Recognition of the PqqD surface by a helical minibinder

A protein surface that mixes charged side chains, nonpolar groups and exposed backbone poses a problem of matching: a partner has to cover the nonpolar parts without stranding polar groups away from water. Coenzyme PQQ synthesis protein D (PqqD) from Pseudomonadota presents such a surface, here to a helical minibinder of 93 residues. All structures and effects described come from a structure prediction model, with no measurements of binding.

Target sequence: MNAEAPRTRTMVVPASKPGLPTHIKLRHDAGRGRWHVLAPERVFEPDPIAVEILKRCDGATSVEEIATALAKEYNAPLQEILADTISMLQELSDKGVVKA

Starting binder sequence: SIEEEVEELVKFIEGAVDYLEKKDLSPERKAEEGKGVMVNHFFSPEDIENFPEIQEFAKKVDKALEEEKTLKKVMEKVKEPFIEVLRKFLEAQ

A model of the two together, with the target as the first chain:
């Protein structure tokens, strides 16, 4: 059976303190002016908002703190930014790019 | 700084090698993914074309992949050459 066994899903919540696993690296390719996420099996280019979120995933900053900083930076409603930040981090966590 | 970038990329490769070594992949697939992690994730086809030192490094990785049984041992062999070529590449940027 090729179906992946259910694994415990870590839910991303405002108190979560996301970080990057050691096998994942956010890298700025200054020569090309692009941001990349390096993973063992692939390299991909995150969109600009994902870059700003990932830059703050240091394992010590809560999702709420990340969203607060972004809401101020983009002059946007905190609740909208928080919901978007949680949604994006949940997707990244499901893909193994972040650990919450 | 260049030294901090080099250190961080080495940590990434070591973490990626550990991750790949634990996966249930054929030896051929592990070698392919390992080469990706050690060379192609950092150096674009254009970088490789324009920097002979990267080409020489890639040959060392190919040779180590042929000689060693694990990606960890491959990385041990190519770690210093990687640091050298990466430093030169970053200095040229």
């Amino acid at each position: 059976m090729n179906a992946e066994a259910p694994r415990t899903r870590t839910m991303v919540v405002p108190a979560s303190k996301p970080g990057l696993p050691t096998h994942i690296k956010l890298r700025h390719d200054a020569g090309r002016g692009r941001w990349h996420v390096l993973a063992p099996e692939r390299v991909f280019e995150p969109d600009p908002i994902a870059v700003e979120i990932l830059k703050r995933c240091d394992g010590a900053t809560s999702v709420e703190e990340i969203a607060t900083a972004l809401a101020k930076e983009y002059n946007a409603p905190l609740q909208e930014i928080l919901a978007d930040t949680i949604s994006m981090l949940q997707e990244l966590s499901d893909k193994g790019v972040v650990k919450a | 700084s260049i030294e901090e970038e080099v250190e961080e990329l080495v940590k990434f490769i070591e973490g990626a090698v550990d991750y790949l070594e634990k996966k249930d992949l054929s030896p051929e697939r592990k070698a392919e993914e390992g080469k990706g992690v050690m060379v192609n994730h950092f150096f674009s086809p254009e970088d490789i074309e324009n920097f002979p030192e990267i080409q020489e490094f890639a040959k060392k990785v190919d040779k180590a992949l042929e000689e060693e049984k694990t990606l960890k041992k491959v990385m041990e062999k190519v770690k210093e050459p990687f640091i050298e070529v990466l430093r030169k590449f970053l200095e040229a940027q």

The target's strands contribute Lys25, Arg27, Leu38, Ala39, Arg42 and Val43 to the site, and its loops add Thr22, His23, Ile24, Arg32, Pro40 and Glu41. Each round makes one mutation in the binder and compares the result with the running best, initially the starting design.

In round 1, Leu20 to Tyr in the first helix is likely, relative to the running best, to be highly detrimental to predicted binding. Leu20 rests against target Pro40, a pairing of two hydrocarbon surfaces. With tyrosine, the binder can no longer be placed reliably on the target. The longer ring and its hydroxyl may not fit the space that leucine fills.

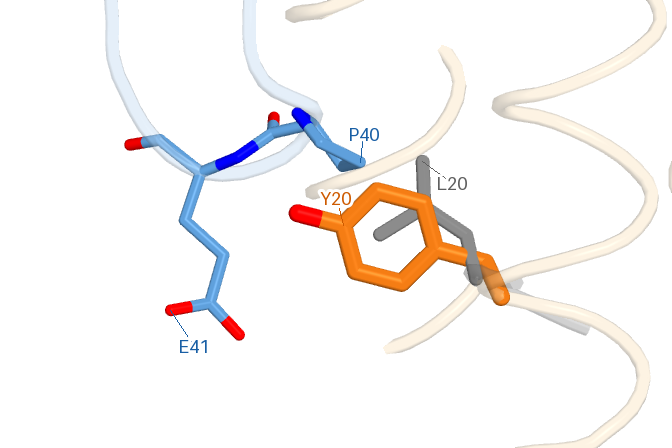
Leu20 to Tyr near target Pro40 and Glu41, with the old side chain in gray, the new one in orange and target residues in blue. The close-ups each come from a single predicted structure, whose polar contacts are dashed; a bond that most other predictions lack is treated as absent in the text.

Round 2 changes Leu9 to Glu in the same helix, and the expected effect is much weaker binding. Leu9 lies against target Arg27. Although glutamate could in principle pair with arginine, the variant has no well-defined binding mode. Arginine also offers a hydrocarbon stem and a flat face, and nonpolar cover may suit these better than a partly buried carboxylate does.

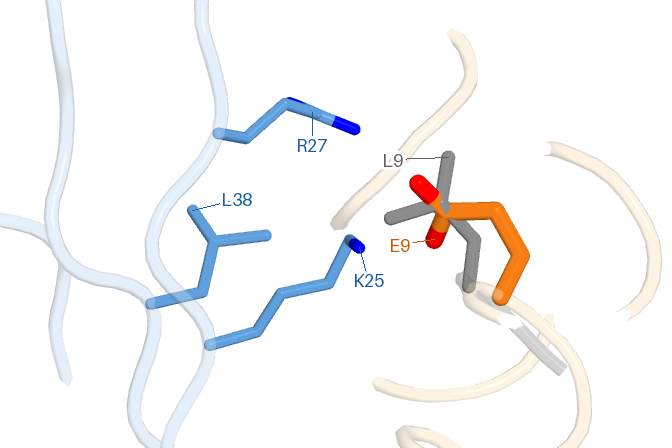
Leu9 to Glu, with target Lys25, Arg27 and Leu38.

Incorporating Phe12 to Arg in round 3 is predicted to reduce affinity sharply. From the first helix, Phe12 spans two stretches of the target, touching His23, Ile24 and Lys25 in one and Leu38 and Ala39 in the other. No dependable complex emerges with arginine, which presumably fills this space poorly while bringing positive charge near target Lys25.

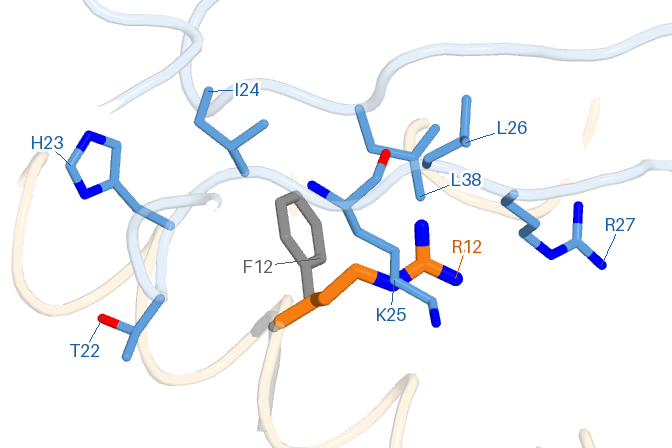
Phe12 to Arg, overlaid on the earlier design's pose, with target Thr22 through Arg27 and Leu38.

In round 4, His41 to Asp in the second helix probably impairs binding, and the predicted loss is large. His41 hydrogen bonds to the backbone of target Ala39 and Pro40 and leans on Arg42 and Val43. With aspartate, the docking becomes uncertain. A short carboxylate lacks the ring's surface and cannot donate a hydrogen bond to a backbone carbonyl, and either shortcoming could contribute.

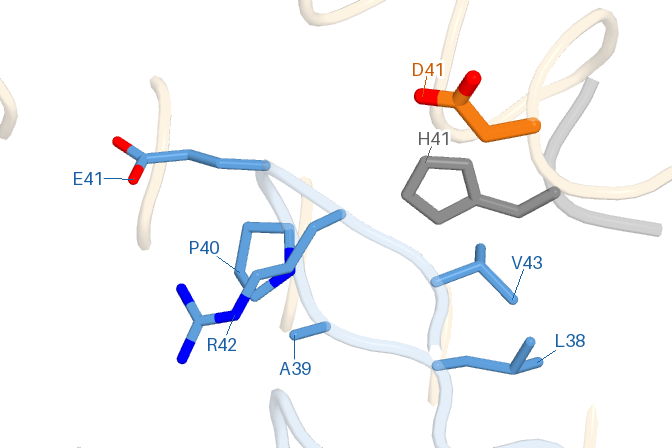
His41 to Asp, overlaid on the earlier design's pose, with target Leu38 through Val43.

Round 5 brings Asp47 to Trp in the third helix, which, compared with the running best, is predicted to reduce affinity greatly. Asp47 forms a salt bridge with target Arg32, whereas the variant settles into no trustworthy arrangement. The mutation removes a charge and adds considerable bulk at once, so the two effects cannot be separated.

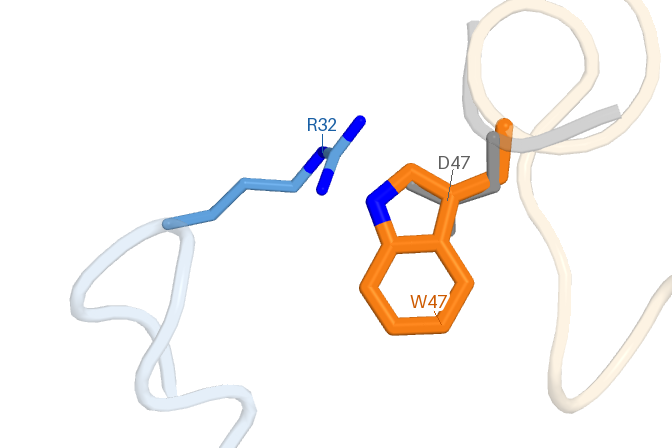
Asp47 to Trp, overlaid on the earlier design's pose, beside target Arg32.

In round 6, Tyr19 to Asn in the first helix is likely to be very damaging to modelled binding. Tyr19 lies against target His23 and Pro40, whose rings are natural partners for an aromatic side chain. Asparagine leaves the binder without a clear position, plausibly because its small polar amide cannot cover both.

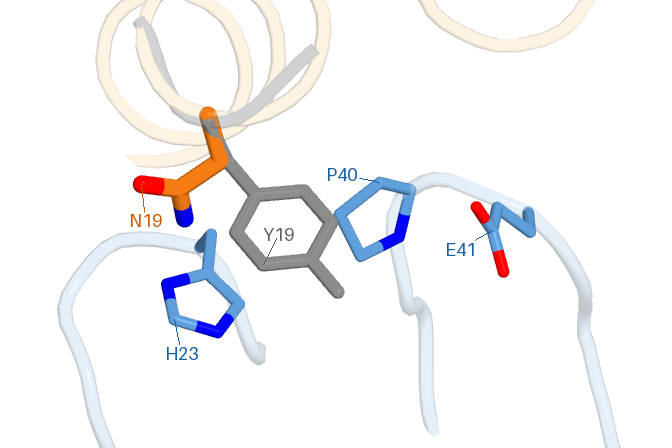
Tyr19 to Asn, overlaid on the earlier design's pose, with target His23, Pro40 and Glu41.

The predicted effect of Phe12 to Leu, in round 7, is that binding gets far weaker. The phenyl ring's broad contact, from target His23 across to Leu38 and Ala39, gives way to an unresolved interface. Since leucine is also nonpolar, hydrophobicity alone appears insufficient here, and the reach and flatness of a ring seem to matter. The starting design remains the running best.

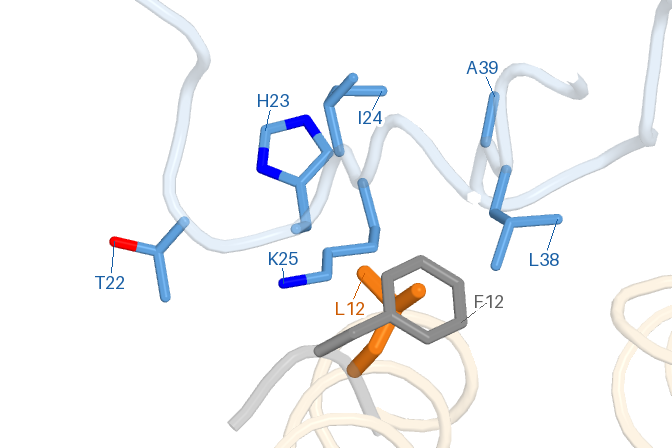
Phe12 to Leu among target Thr22 through Lys25, Leu38 and Ala39.

In round 8, incorporating Phe42 to Leu in the second helix is expected to boost affinity. Phe42 sits against target Leu38, while leucine only grazes Leu38 and Arg27. The neighboring binder residue, His41, gains contact with target Glu41 and loses its hydrogen bond to the Pro40 backbone. These contacts do not readily explain the gain, though a smaller side chain may relieve crowding. Leu42 is carried forward.

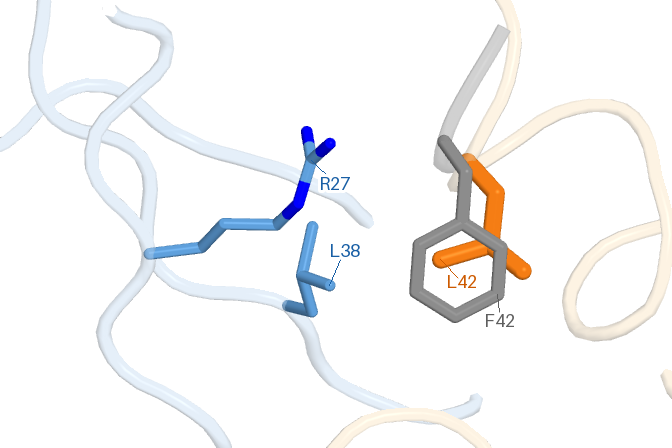
Phe42 to Leu beside target Arg27 and Leu38.

Phe12 to Trp, in round 9, probably improves binding, according to the prediction. Tryptophan keeps the contacts with target His23, Ile24, Lys25 and Leu38 and adds hydrogen bonding to the backbone of His23 and Leu38. Binder Leu9 also comes to rest against target Lys25. Indole offers a wider aromatic face and an NH donor, a combination that seems to suit a patch with exposed backbone. Trp12 joins Leu42 in the running best.

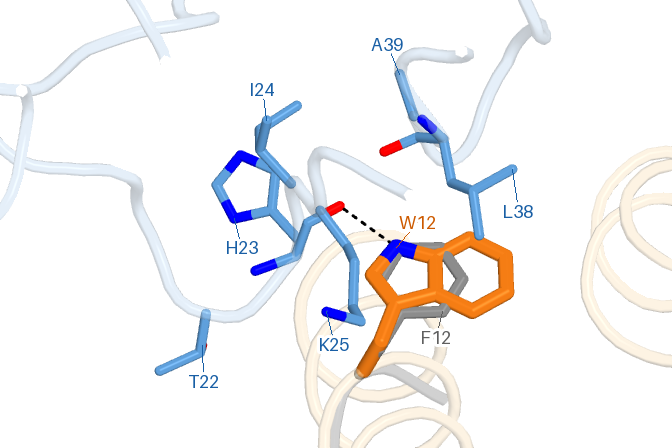
Phe12 to Trp among target Thr22 through Lys25, Leu38 and Ala39.

In round 10, Lys23 to Asn, in the loop after the binder's first helix, is predicted to preserve affinity at about the level of the running best. Lysine's salt bridge with target Glu41 disappears, and asparagine finds no lasting partner. Binder Tyr19 also loses a hydrogen bond to Glu41, while Trp12 picks up contact with target Ala39. The polar links to Glu41 may be worth little in competition with water, or the new contact may offset them. Lys23 stays.

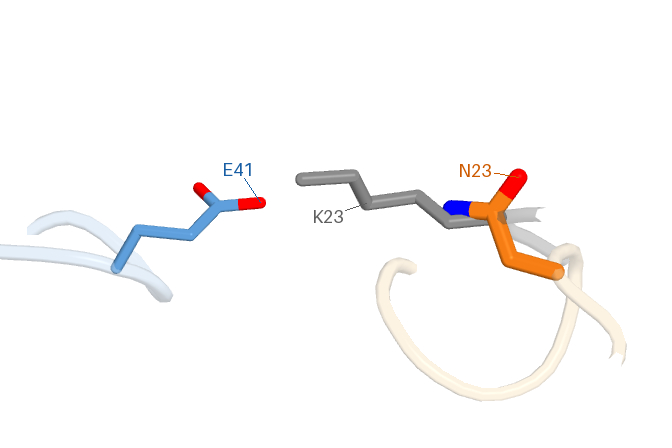
Lys23 to Asn beside target Glu41.

Trp12 to Thr, in round 11, is likely to be severely detrimental to computed binding. It removes the indole that bridges target His23 and Leu38, and no credible bound geometry remains. A small hydroxyl-bearing side chain can form hydrogen bonds, but apparently cannot stand in for the ring, in keeping with the arginine and leucine results at this position.

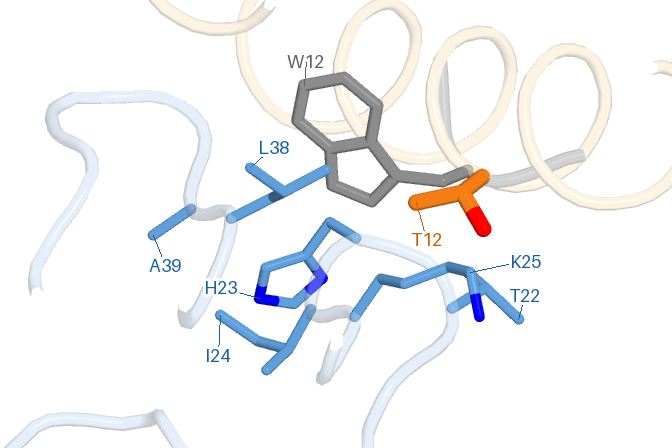
Trp12 to Thr, overlaid on the earlier design's pose, with target Thr22 through Lys25, Leu38 and Ala39.

Round 12 changes His41 to Lys, and the expected effect is weaker binding. Lysine keeps histidine's contacts with target Arg42 and Val43, touches Glu41 and hydrogen bonds to the Pro40 backbone. In the first helix, however, binder Leu9 parts from target Lys25, and binder Ala16 from target Pro40. Accommodating the long cation may shift the binder enough to outweigh its local gains. His41 is retained.

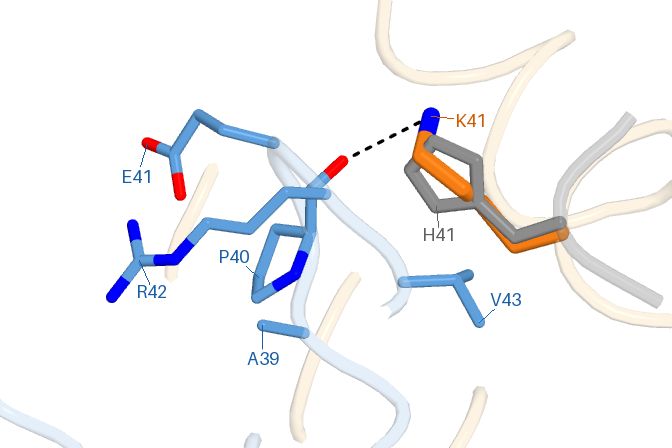
His41 to Lys, with target Ala39 through Val43.

Incorporating Ala16 to Tyr in round 13 is predicted to lower affinity steeply. Ala16, in the first helix, meets target Pro40 with only a methyl group, which implies a close approach. The tyrosine variant cannot be docked with any certainty, most likely because there is no room for its ring.

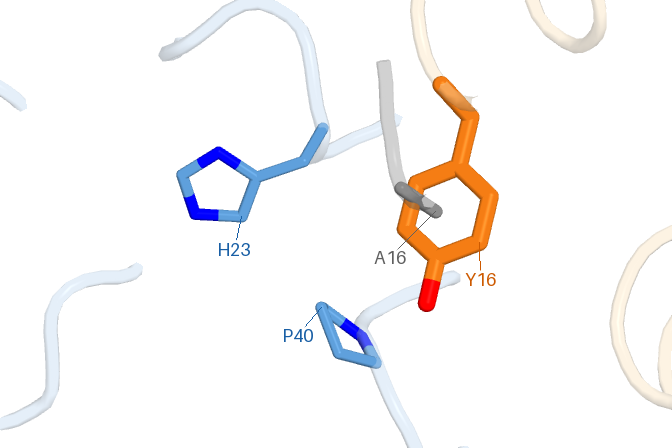
Ala16 to Tyr near target His23 and Pro40.

In round 14, Tyr19 to Asn, now made alongside Leu42 and Trp12, probably impairs binding, again by a wide predicted margin. Here tyrosine covers target His23 and Pro40 and also hydrogen bonds to Glu41. With asparagine the complex is once more ill defined, suggesting that the gains elsewhere do not make this ring dispensable.

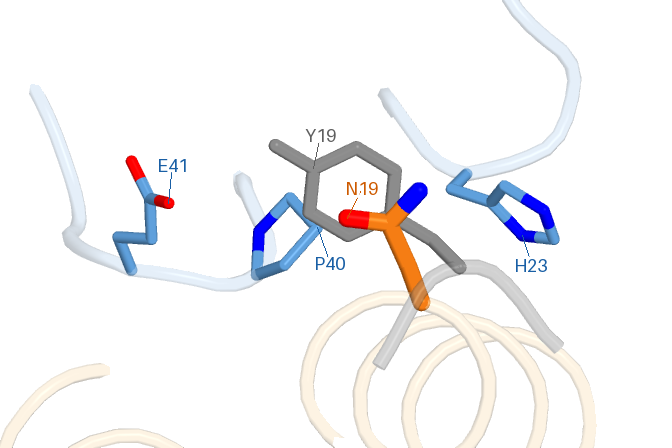
Tyr19 to Asn, with target His23, Pro40 and Glu41.

In round 15, Leu86 to Met in the fifth helix is predicted to enhance affinity over the running best. Leucine has no persistent contact with the target, and methionine just brushes target Arg27. Binder Trp12 gains contact with target Ala39. Target Glu41 loses its hydrogen bond from binder Tyr19, but also its closeness to the like charge of binder Glu33. The benefit may be indirect, with flexible methionine subtly adjusting how the helices sit. Met86 is carried forward.

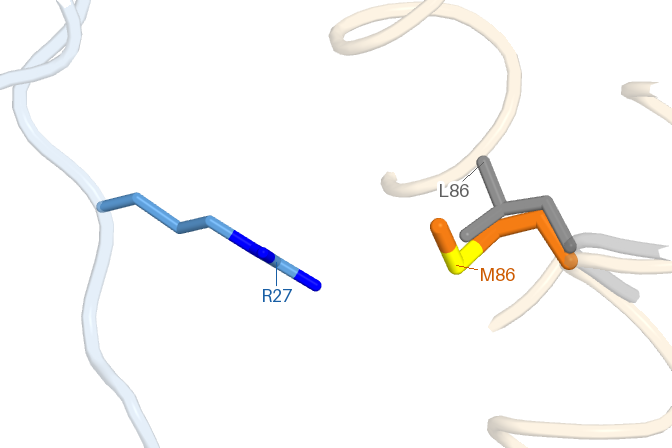
Leu86 to Met near target Arg27.

In round 16, Glu33 to Gln in the second helix is likely to be about neutral for predicted binding. Glutamate lies against target Glu41, whereas glutamine makes only glancing contact with Pro40 and Glu41. Removing one of two nearby negative charges can help, but these have already drawn apart in the running best, so there may be little repulsion to relieve. Glu33 stays.

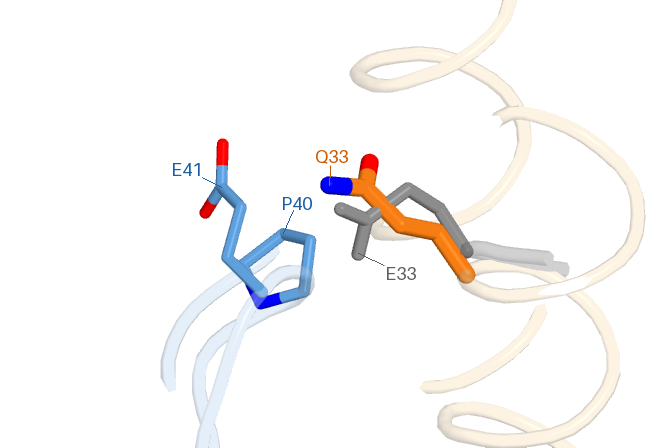
Glu33 to Gln beside target Pro40 and Glu41.

The best design overall combines Phe42 to Leu, Phe12 to Trp and Leu86 to Met. It is predicted to bind far better than the starting design, and its interface is modelled with confidence.

Final binder sequence: SIEEEVEELVKWIEGAVDYLEKKDLSPERKAEEGKGVMVNHLFSPEDIENFPEIQEFAKKVDKALEEEKTLKKVMEKVKEPFIEVMRKFLEAQ

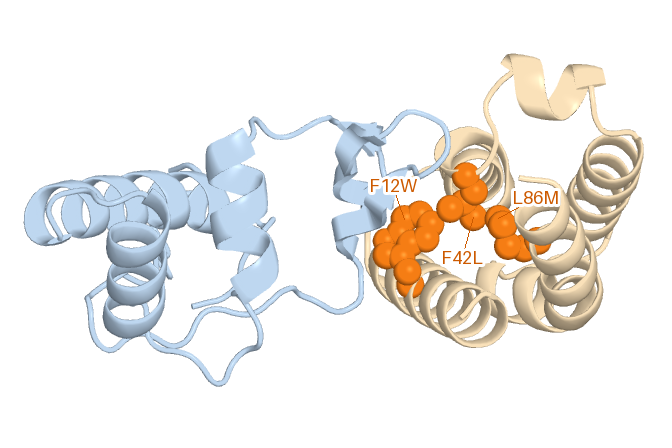
The whole final complex, with the target in pale blue, the binder in pale orange and the side chains that differ from the start as orange spheres.

For this target, the predictions favor a large aromatic side chain at binder position 12, spanning the stretches around target His23 and Leu38. Tryptophan, which also engages the backbone, does best, while arginine, leucine and threonine fare far worse. Target Pro40 is surrounded by binder Ala16, Tyr19, Leu20 and Val37, the last of these untested. The preferred fit is small at 16, aromatic at 19 and aliphatic at 20, so added bulk at 16 or 20 and loss of the ring at 19 are best avoided. Leucine is favored over glutamate at position 9 despite the nearby target Arg27, and histidine over aspartate or lysine at 41. Leu42 and Met86 help with little direct contact, for reasons that remain uncertain.

Around this core, binder Glu5 and Glu8 pair with target Arg27 and Lys25, though neither is varied. Target Arg32 pairs with binder Asp47 at the start and Glu46 at the end, which suggests keeping that part of the third helix acidic and avoiding tryptophan at 47. By contrast, binder Lys23 and Glu33, both facing target Glu41, each give up their charge at little predicted cost. Above all, the predictions favor closely fitted aromatic and aliphatic side chains over the target's nonpolar patches, with no new charges introduced among them.